Editing a nanobody against a Flavobacteriaceae HMA domain-containing protein

The target is an HMA domain-containing protein from Flavobacteriaceae: MKTLLFSLFLCLTFFTTQAQINSKTSDATLLVNGNECNKCSLELTREGLKKMTLATNSESVKIVSFKLKVPGCPTIHVYGHKFNHRGLSALKKASIGSRIAIFGIDTNKGVIKTSVRVTLK

The starting nanobody, numbered sequentially rather than by an antibody scheme: EVQLVESGGGLVQPGGSLRLSCVGSGRTFSIDSMGWYRQAPGQEPEFLARIFLGGPTIYADSVKGRFTISRDLAKSTVYLQMDYLKPEDTAVYYCNANFEDSPDSAWGQGTQVTVSS

Here is the predicted structure of the unmutated complex.
């Protein structure tokens, strides 16, 4: 009886770790300009947009790439965590009130499914 | 709807090579990039490589120079050539596809790679 209880306890602990093996998403929280972002809907000035950066709340989880969509422009693939020259050029063309999307975020430790939506003010 | 199926995994000796394949089917016209992740038991997923529809590639530093991502657009297939394999490369390898105007991804079921003597 006592040995059976030990076996059941060990089996239960192993079952709780099984769920982590199938995770392809990062558990890290997205930071936009240093602020936590779960369902990011932001209003930013053009100056704020030019300085926008992506990070996570974990030093070990680094942004590898993301996508930028500016209305009227093709989707831009950005390598790293800051806008490249193509991204900044597209942002210069955006009108006040434009809804800009940042999505398709890869990290070194999984994807982040959160999208960032920015309205230019 | 897109389905991804990985193949080409298996047992290989240290220093050996493997080539993984990922075949997409369904509405593949909306895919704008494909990539590879891996996950060992009890570990977080690890980004390896991505190839974008226009041709650019990116690699994790841990595999740069040993792994090469490529594609065959006509076959809706992406490949991962893995050279100079080490025991620490042992993992399940997952293919991933991203779509042009969606944060959603498609994932394969994975293919096991084991590097052991």
């Amino acid at each position: 009886m006592k040995t059976l209880l030990f076996s059941l306890f060990l089996c239960l602990t192993f079952f709780t770790t099984q769920a982590q093996i199938n995770s392809k998403t990062s558990d890290a929280t997205l930071l936009v300009n240093g602020n936590e972002c779960n369902k990011c809907s932001l209003e930013l000035t053009r100056e704020g947009l030019k300085k926008m950066t992506l990070a996570t709340n974990s030093e070990s989880v680094k942004i590898v790439s993301f996508k930028l969509k500016v209305p009227g422009c093709p989707t831009i693939h950005v390598y790293g965590h800051k806008f490249n020259h193509r991204g900044l050029s597209a942002l210069k063309k955006a009108s006040i009130g434009s809804r800009i999307a940042i999505f398709g975020i890869d990290t070194n430790k999984g994807v982040i499914k959160t999208s960032v939506r920015v309205t230019l003010k | 709807e897109v389905q991804l199926v990985e193949s080409g995994g298996g047992l290989v000796q240290p220093g050996g090579s493997l080539r993984l394949s990922c075949v997409g089917s369904g509405r593949t016209f909306s895919i704008d990039s494909m990539g590879w992740y891996r996950q060992a038991p009890g570990q977080e997923p690890e980004f390896l490589a991505r190839i974008f529809l226009g041709g650019p590639t990116i690699y994790a530093d841990s595999v740069k120079g040993r792994f090469t991502i490529s594609r065959d657009l006509a076959k809706s297939t992406v490949y991962l050539q893995m050279d100079y394999l080490k025991p620490e490369d042992t993992a399940v390898y997952y293919c991933n596809a991203n779509f042009e105007d969606s944060p959603d991804s498609a994932w394969g079921q994975g293919t096991q790679v084991t590097v052991s003597s």

All structures and changes in binding described here come from computational prediction, not laboratory measurement.

1. The first mutant combines R50D, P56Y, I58T and D101T. In the starting binder, R50 forms a salt bridge with target D106, I58 rests against target Y79, P56 grazes that ring, and D101 hydrogen-bonds to target T75. Predicted affinity decreases sharply, so the starting design remains the parent sequence. No reliable pose emerges. An aspartate facing target D106 would turn attraction into repulsion, a plausible cause, though four edits cannot be separated.

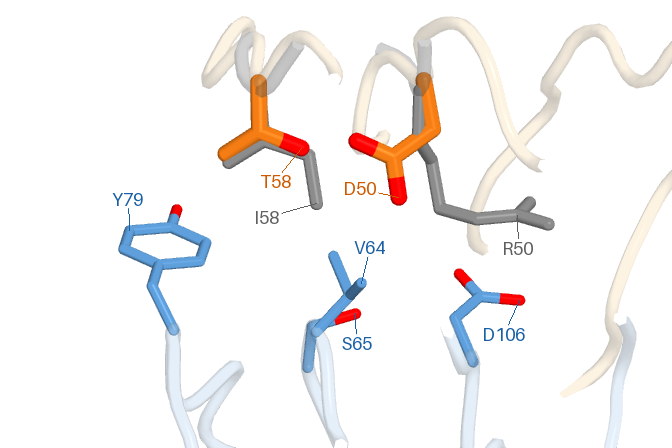
Edits I58T and R50D laid onto the parent's pose near target V64, Y79 and D106, with old side chains gray, new ones orange and target residues blue. Only one of the repeated predictions is pictured each time, with dashes for its possible hydrogen bonds; some don't hold up in repeat predictions, and the text doesn't count them.

2. Next come F52L, D101S, P103R and D104I. Binder F52 lies against target H77 and Y79, D101 bonds to target T75, and P103 and D104 both brush target K113. The mutant scores far below the parent sequence and is dropped. Its placement is too uncertain to read contacts; losing the aromatic ring or making CDR3 much less acidic could be responsible.

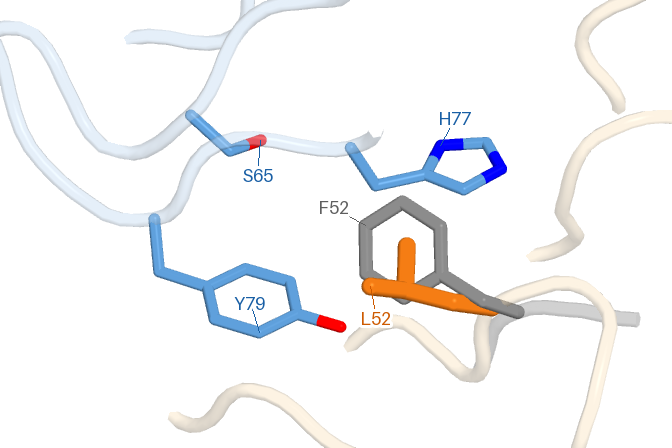
F52L laid onto the parent's pose, with target S65, H77 and Y79.

3. I58L and S102H alter the CDR2 residue on target Y79 and a CDR3 serine that skims target K67 and F103. The pair is predicted to improve binding, and this mutant becomes the parent sequence. L58 now leans on target V64, while H102 only grazes target F103. Leucine's different branching may suit the valine, but neither edit is tested alone.

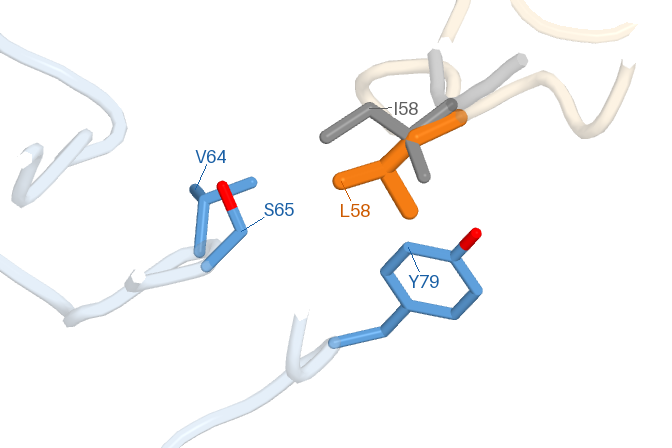
I58L beside target V64, S65 and Y79.

4. N98Q lengthens a CDR3 side chain that only just reaches target K67 and G104. The mutant ranks higher, and the edit is kept. Q98 hydrogen-bonds to the backbone of target G104, and binder P103 settles against target F103. The extra methylene probably lets the same amide group reach partners that asparagine cannot.

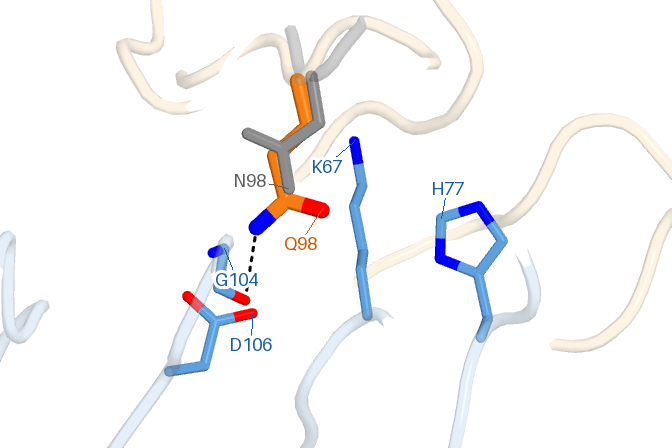
N98Q with target K67, H77, G104 and D106.

5. This mutant carries D32Q, F52P, L58I and S105N. In CDR1, D32 forms a salt bridge with target K67 and touches target H77. F52 covers target H77 and Y79, L58 meets target V64, and S105 has no steady partner. Predicted affinity increases, and all four edits enter the parent sequence. Q32 hydrogen-bonds to target K67 and touches target T75; P52, I58 and N105 rest on target H77, Y79 and V111, respectively. Binder S33 gains a bond to target K67 and R50 packs against target H77 and D106, although both contacts gained in mutant 4 and the F99 backbone bond to target K67 disappear. The benefit may lie in this broader rearrangement.

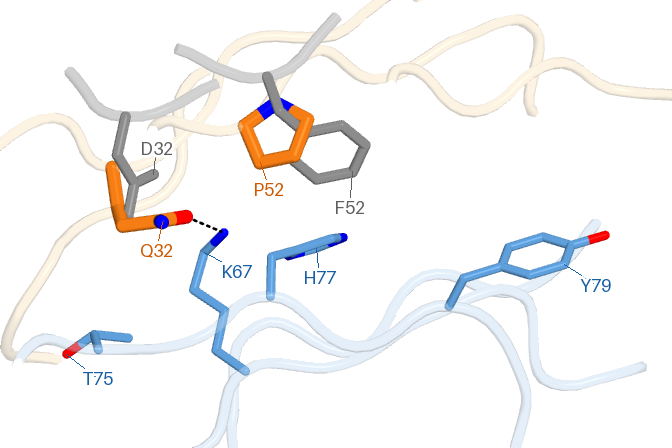
D32Q and F52P with target K67, T75, H77 and Y79.

6. Q32F, G54N, I58Y and F99L span all three CDRs. Q32 engages target K67 and T75, and I58 target Y79; G54 lightly touches target R86, as F99 does target K67 and F103. The set is predicted to weaken binding and is not kept. Y58 adds hydrogen bonds to the backbone of target H77 and Y79, and the L99 backbone bonds to target K67. However, F32 finds no steady partner, and binder S33 and E100 lose bonds to target K67 and T75, respectively. Those polar losses may outweigh the gains.

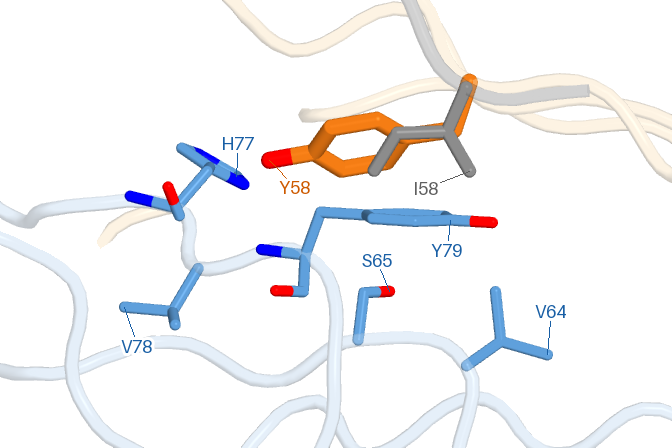
I58Y with target S65, H77 and Y79.

7. P52A and F99L replace the proline on target H77 and the phenylalanine near target K67 and F103. This mutant ranks far lower than the parent sequence. A52 still meets target H77, but binder Q32 loses its bond to target K67 and E100 loses a backbone bond to target T75. The loops may have shifted, through either edit.

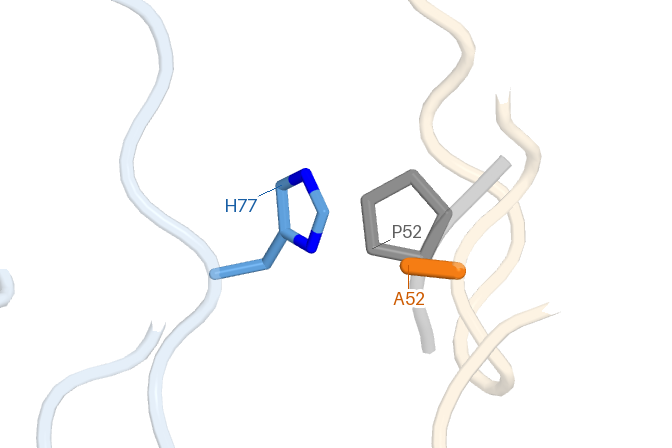
P52A beside target H77.

8. F99L now comes alone, at a position with only glancing contact to target K67 and F103. Predicted affinity decreases steeply, so this edit could account for the previous result. L99 still brushes target F103, but binder E100 loses two backbone-mediated bonds to target T75, and a new salt bridge from binder D104 to target K113 does not compensate. The aromatic ring probably supports the shape of CDR3.

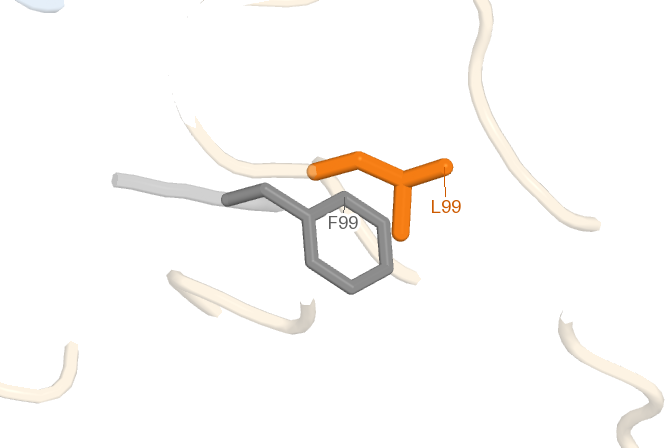
F99L, with no target residue close enough to be drawn.

9. E100Q removes the charge from a CDR3 residue that lies against target T75 and makes three hydrogen bonds with it. The mutant scores about level with the parent sequence, which keeps E100. Q100 retains only the bond from its own backbone, suggesting that the main chain matters more here than the carboxylate.

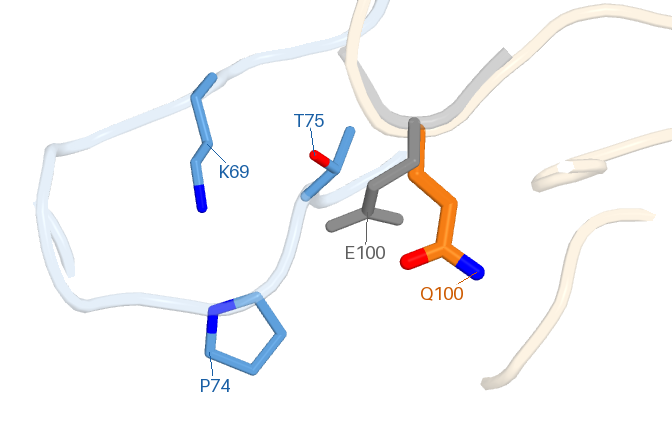
E100Q with target K69, P74 and T75.

10. R50Y and E100I change the arginine that touches target H77 and pairs with target D106, and the glutamate on target T75. Together they are predicted to impair binding severely. The model gives no dependable pose. Tyrosine cannot replace the salt bridge, though a branched isoleucine might also disturb CDR3.

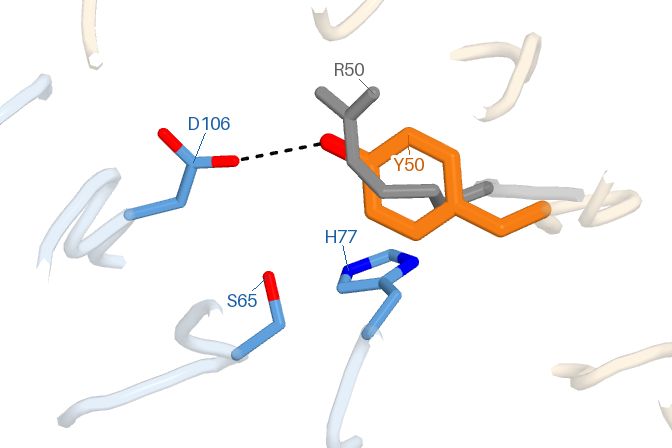
R50Y with target S65, H77 and D106.

11. Q32D and Q98N restore two starting residues. Both glutamines hydrogen-bond to target K67, and Q98 also bonds to target D106. The mutant scores below the parent sequence. D32 recovers its salt bridge and N98 still bonds to target K67, but the link to target D106 is gone, as is the bond from binder S33. Shorter side chains seem less able to span this polar network.

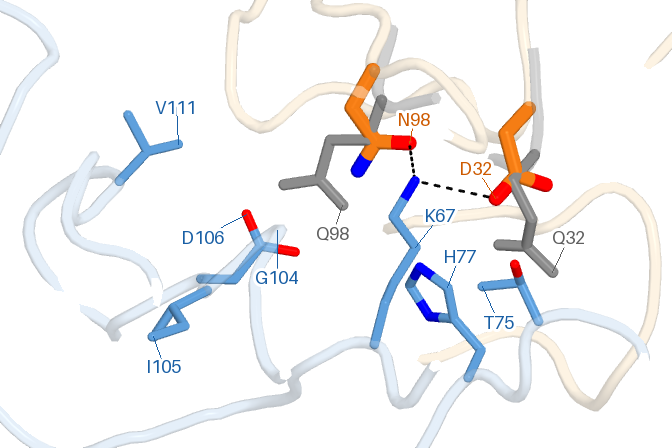
Q98N and Q32D with target K67, T75, G104 and D106.

12. Here the edits are Q32D, P52F, G54R and N105Y. The old residues meet target K67 and T75, H77, R86 (faintly) and V111, in that order. Predicted affinity decreases, and the parent sequence stays. Y105 spreads over target G104, V111 and K113 and bonds to the backbone of target I105, while D32 pairs with target K67. Yet binder S33 and Q98 lose their bonds to that lysine, and R50 leaves target H77. Extra contact at the edge apparently cannot offset a disturbed centre.

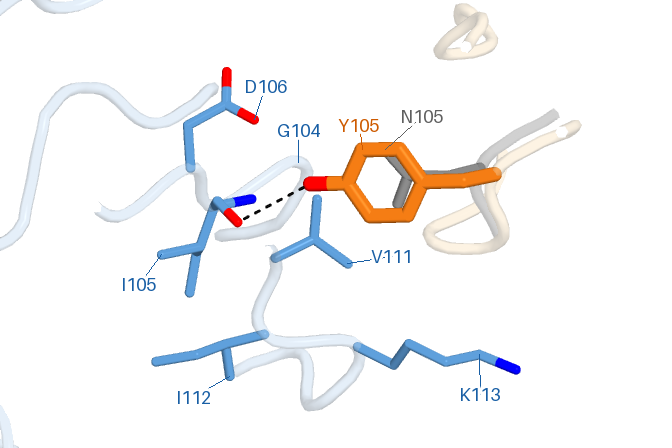
N105Y with target G104, I105, V111 and K113.

13. R50Q changes only the arginine that lies on target H77 and forms the salt bridge with target D106. The mutant ranks far lower and cannot be placed with confidence. Glutamine is polar but shorter and neutral, so the position probably needs arginine's charge, its reach, or both.

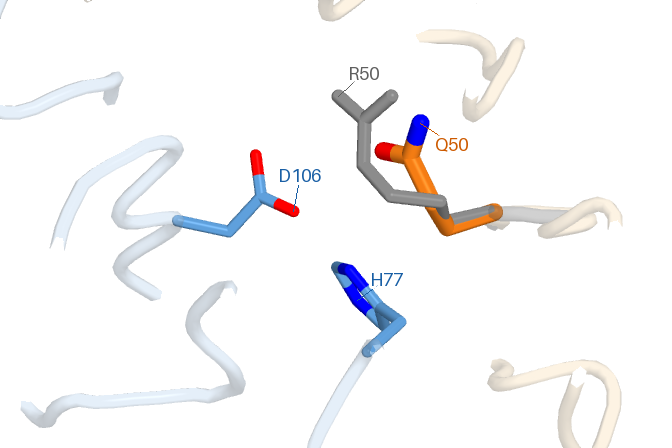
R50Q laid onto the parent's pose, with target H77 and D106.

14. S33D and R50L replace the serine bonded to target K67 and the arginine paired with target D106. They are predicted to weaken binding greatly, and no trustworthy pose remains. Aspartate might seem a natural partner for the lysine, but leucine cannot pair with target D106, and losing the arginine is probably damaging enough.

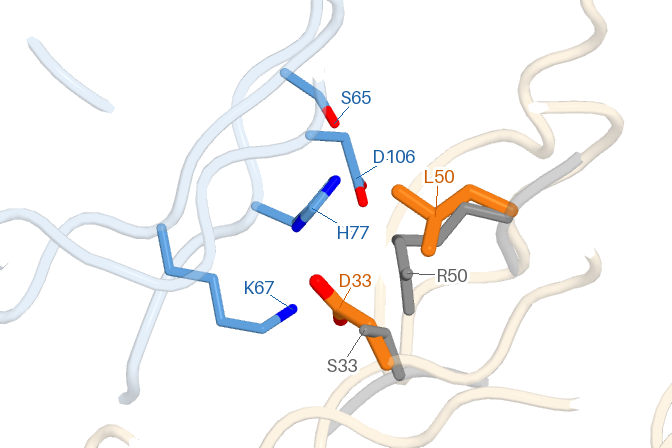
R50L and S33D laid onto the parent's pose, with target K67, H77 and D106.

15. F99Y adds a hydroxyl to the ring that skims target K67 and F103. Predicted affinity is essentially unchanged, and F99 stays. Y99 makes the same faint contacts. Set beside the leucine result, this suggests that an aromatic ring matters here despite its small share of the interface.

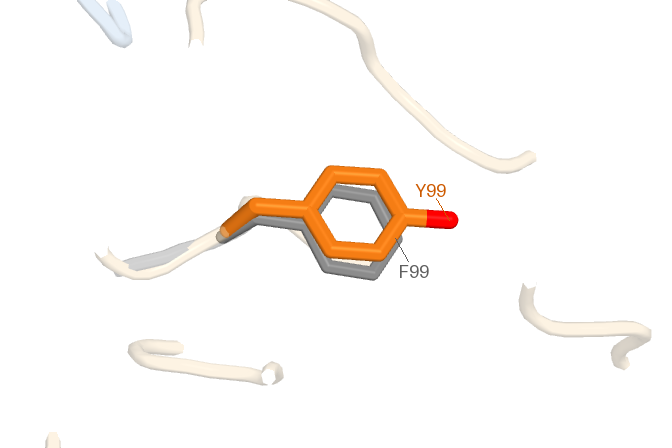
F99Y, with no target residue near enough to be drawn.

16. R50V, I58L, P103V and N105M come together. R50 engages target H77 and D106, while the other three rest on target Y79, S115 and V111, respectively. The mutant scores far below the parent sequence. With no credible pose to inspect, the missing salt bridge is the likeliest explanation, and little can be learned about the other edits.

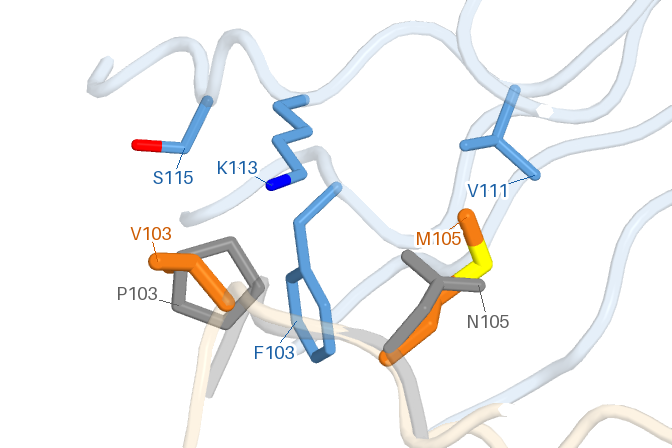
P103V and N105M laid onto the parent's pose, with target F103, V111, K113 and S115.

17. Q98N alone shortens the side chain that bonds to target K67 and D106 and lies against target G104. It is predicted to impair binding greatly. N98 holds only target K67, and binder S33 loses its bond to that lysine, supporting the idea that glutamine's length matters. The penalty is larger than in mutant 11, so D32 may partly cushion the loss there.

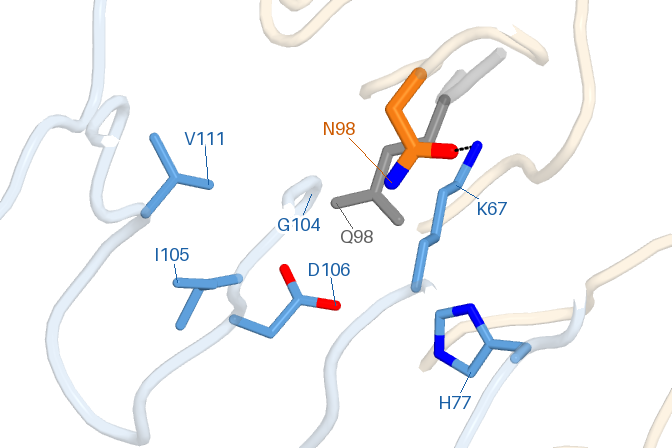
Q98N with target K67, G104 and D106.

18. F99L, D101N, P103D and N105E all fall in CDR3. F99 grazes target K67 and F103, D101 also brushes target F103, and P103 and N105 sit on target S115 and V111. The mutant ranks far lower, and its pose is unresolved. F99L is costly by itself and may suffice; the effect of the two new acids cannot be isolated.

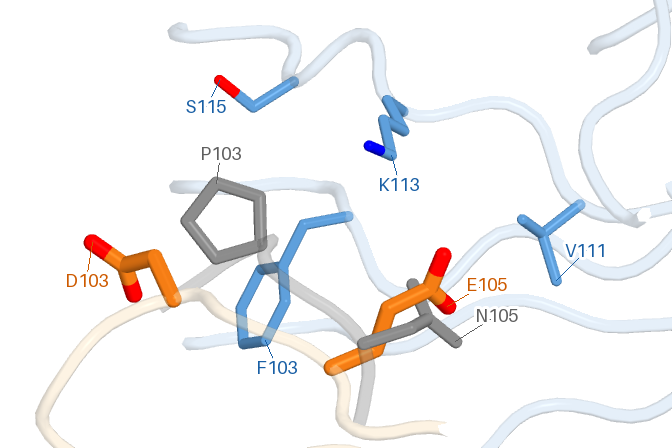
P103D and N105E laid onto the parent's pose, with target F103, V111, K113 and S115.

The best design is mutant 5, which ranks far higher than the start and has a confidently predicted interface. It carries D32Q, F52P, N98Q, S102H and S105N, with position 58 back at isoleucine.

Its sequence is: EVQLVESGGGLVQPGGSLRLSCVGSGRTFSIQSMGWYRQAPGQEPEFLARIPLGGPTIYADSVKGRFTISRDLAKSTVYLQMDYLKPEDTAVYYCNAQFEDHPDNAWGQGTQVTVSS

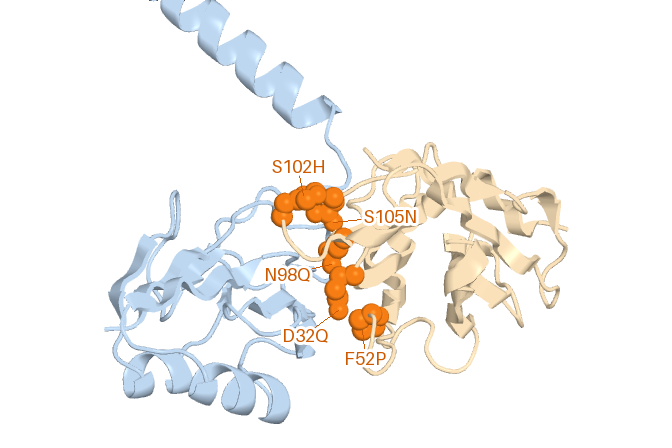
The whole final complex, with the target pale blue, the binder pale orange and side chains that differ from the start as orange spheres.

The predictions favor a binder organized around target K67 and D106. Binder position 50 calls for arginine to pair with the aspartate, and position 98 for a glutamine long enough to bridge both residues. Binder Q32 and S33 add neutral hydrogen bonds to the lysine, though neither is tested alone. Position 99 favors an aromatic ring, phenylalanine or tyrosine, probably to hold the backbone of residue 100 against target T75; glutamate and glutamine serve about equally at 100.

Around this centre, binder P52, I58, P103 and N105 cover target H77, Y79, S115 and V111, with their individual preferences unresolved. The framework also supplies much of the modelled interface, though no edit probes it: Y37 and F47 meet the target loop around D106, E44 pairs with target K109, and P45, Y94 and W107 gather around target K24.

The predictions argue against replacing binder R50, shortening Q98 or putting leucine at 99. Nor do they reward mutants that gain peripheral contacts through bulky side chains while losing hydrogen bonds around target K67.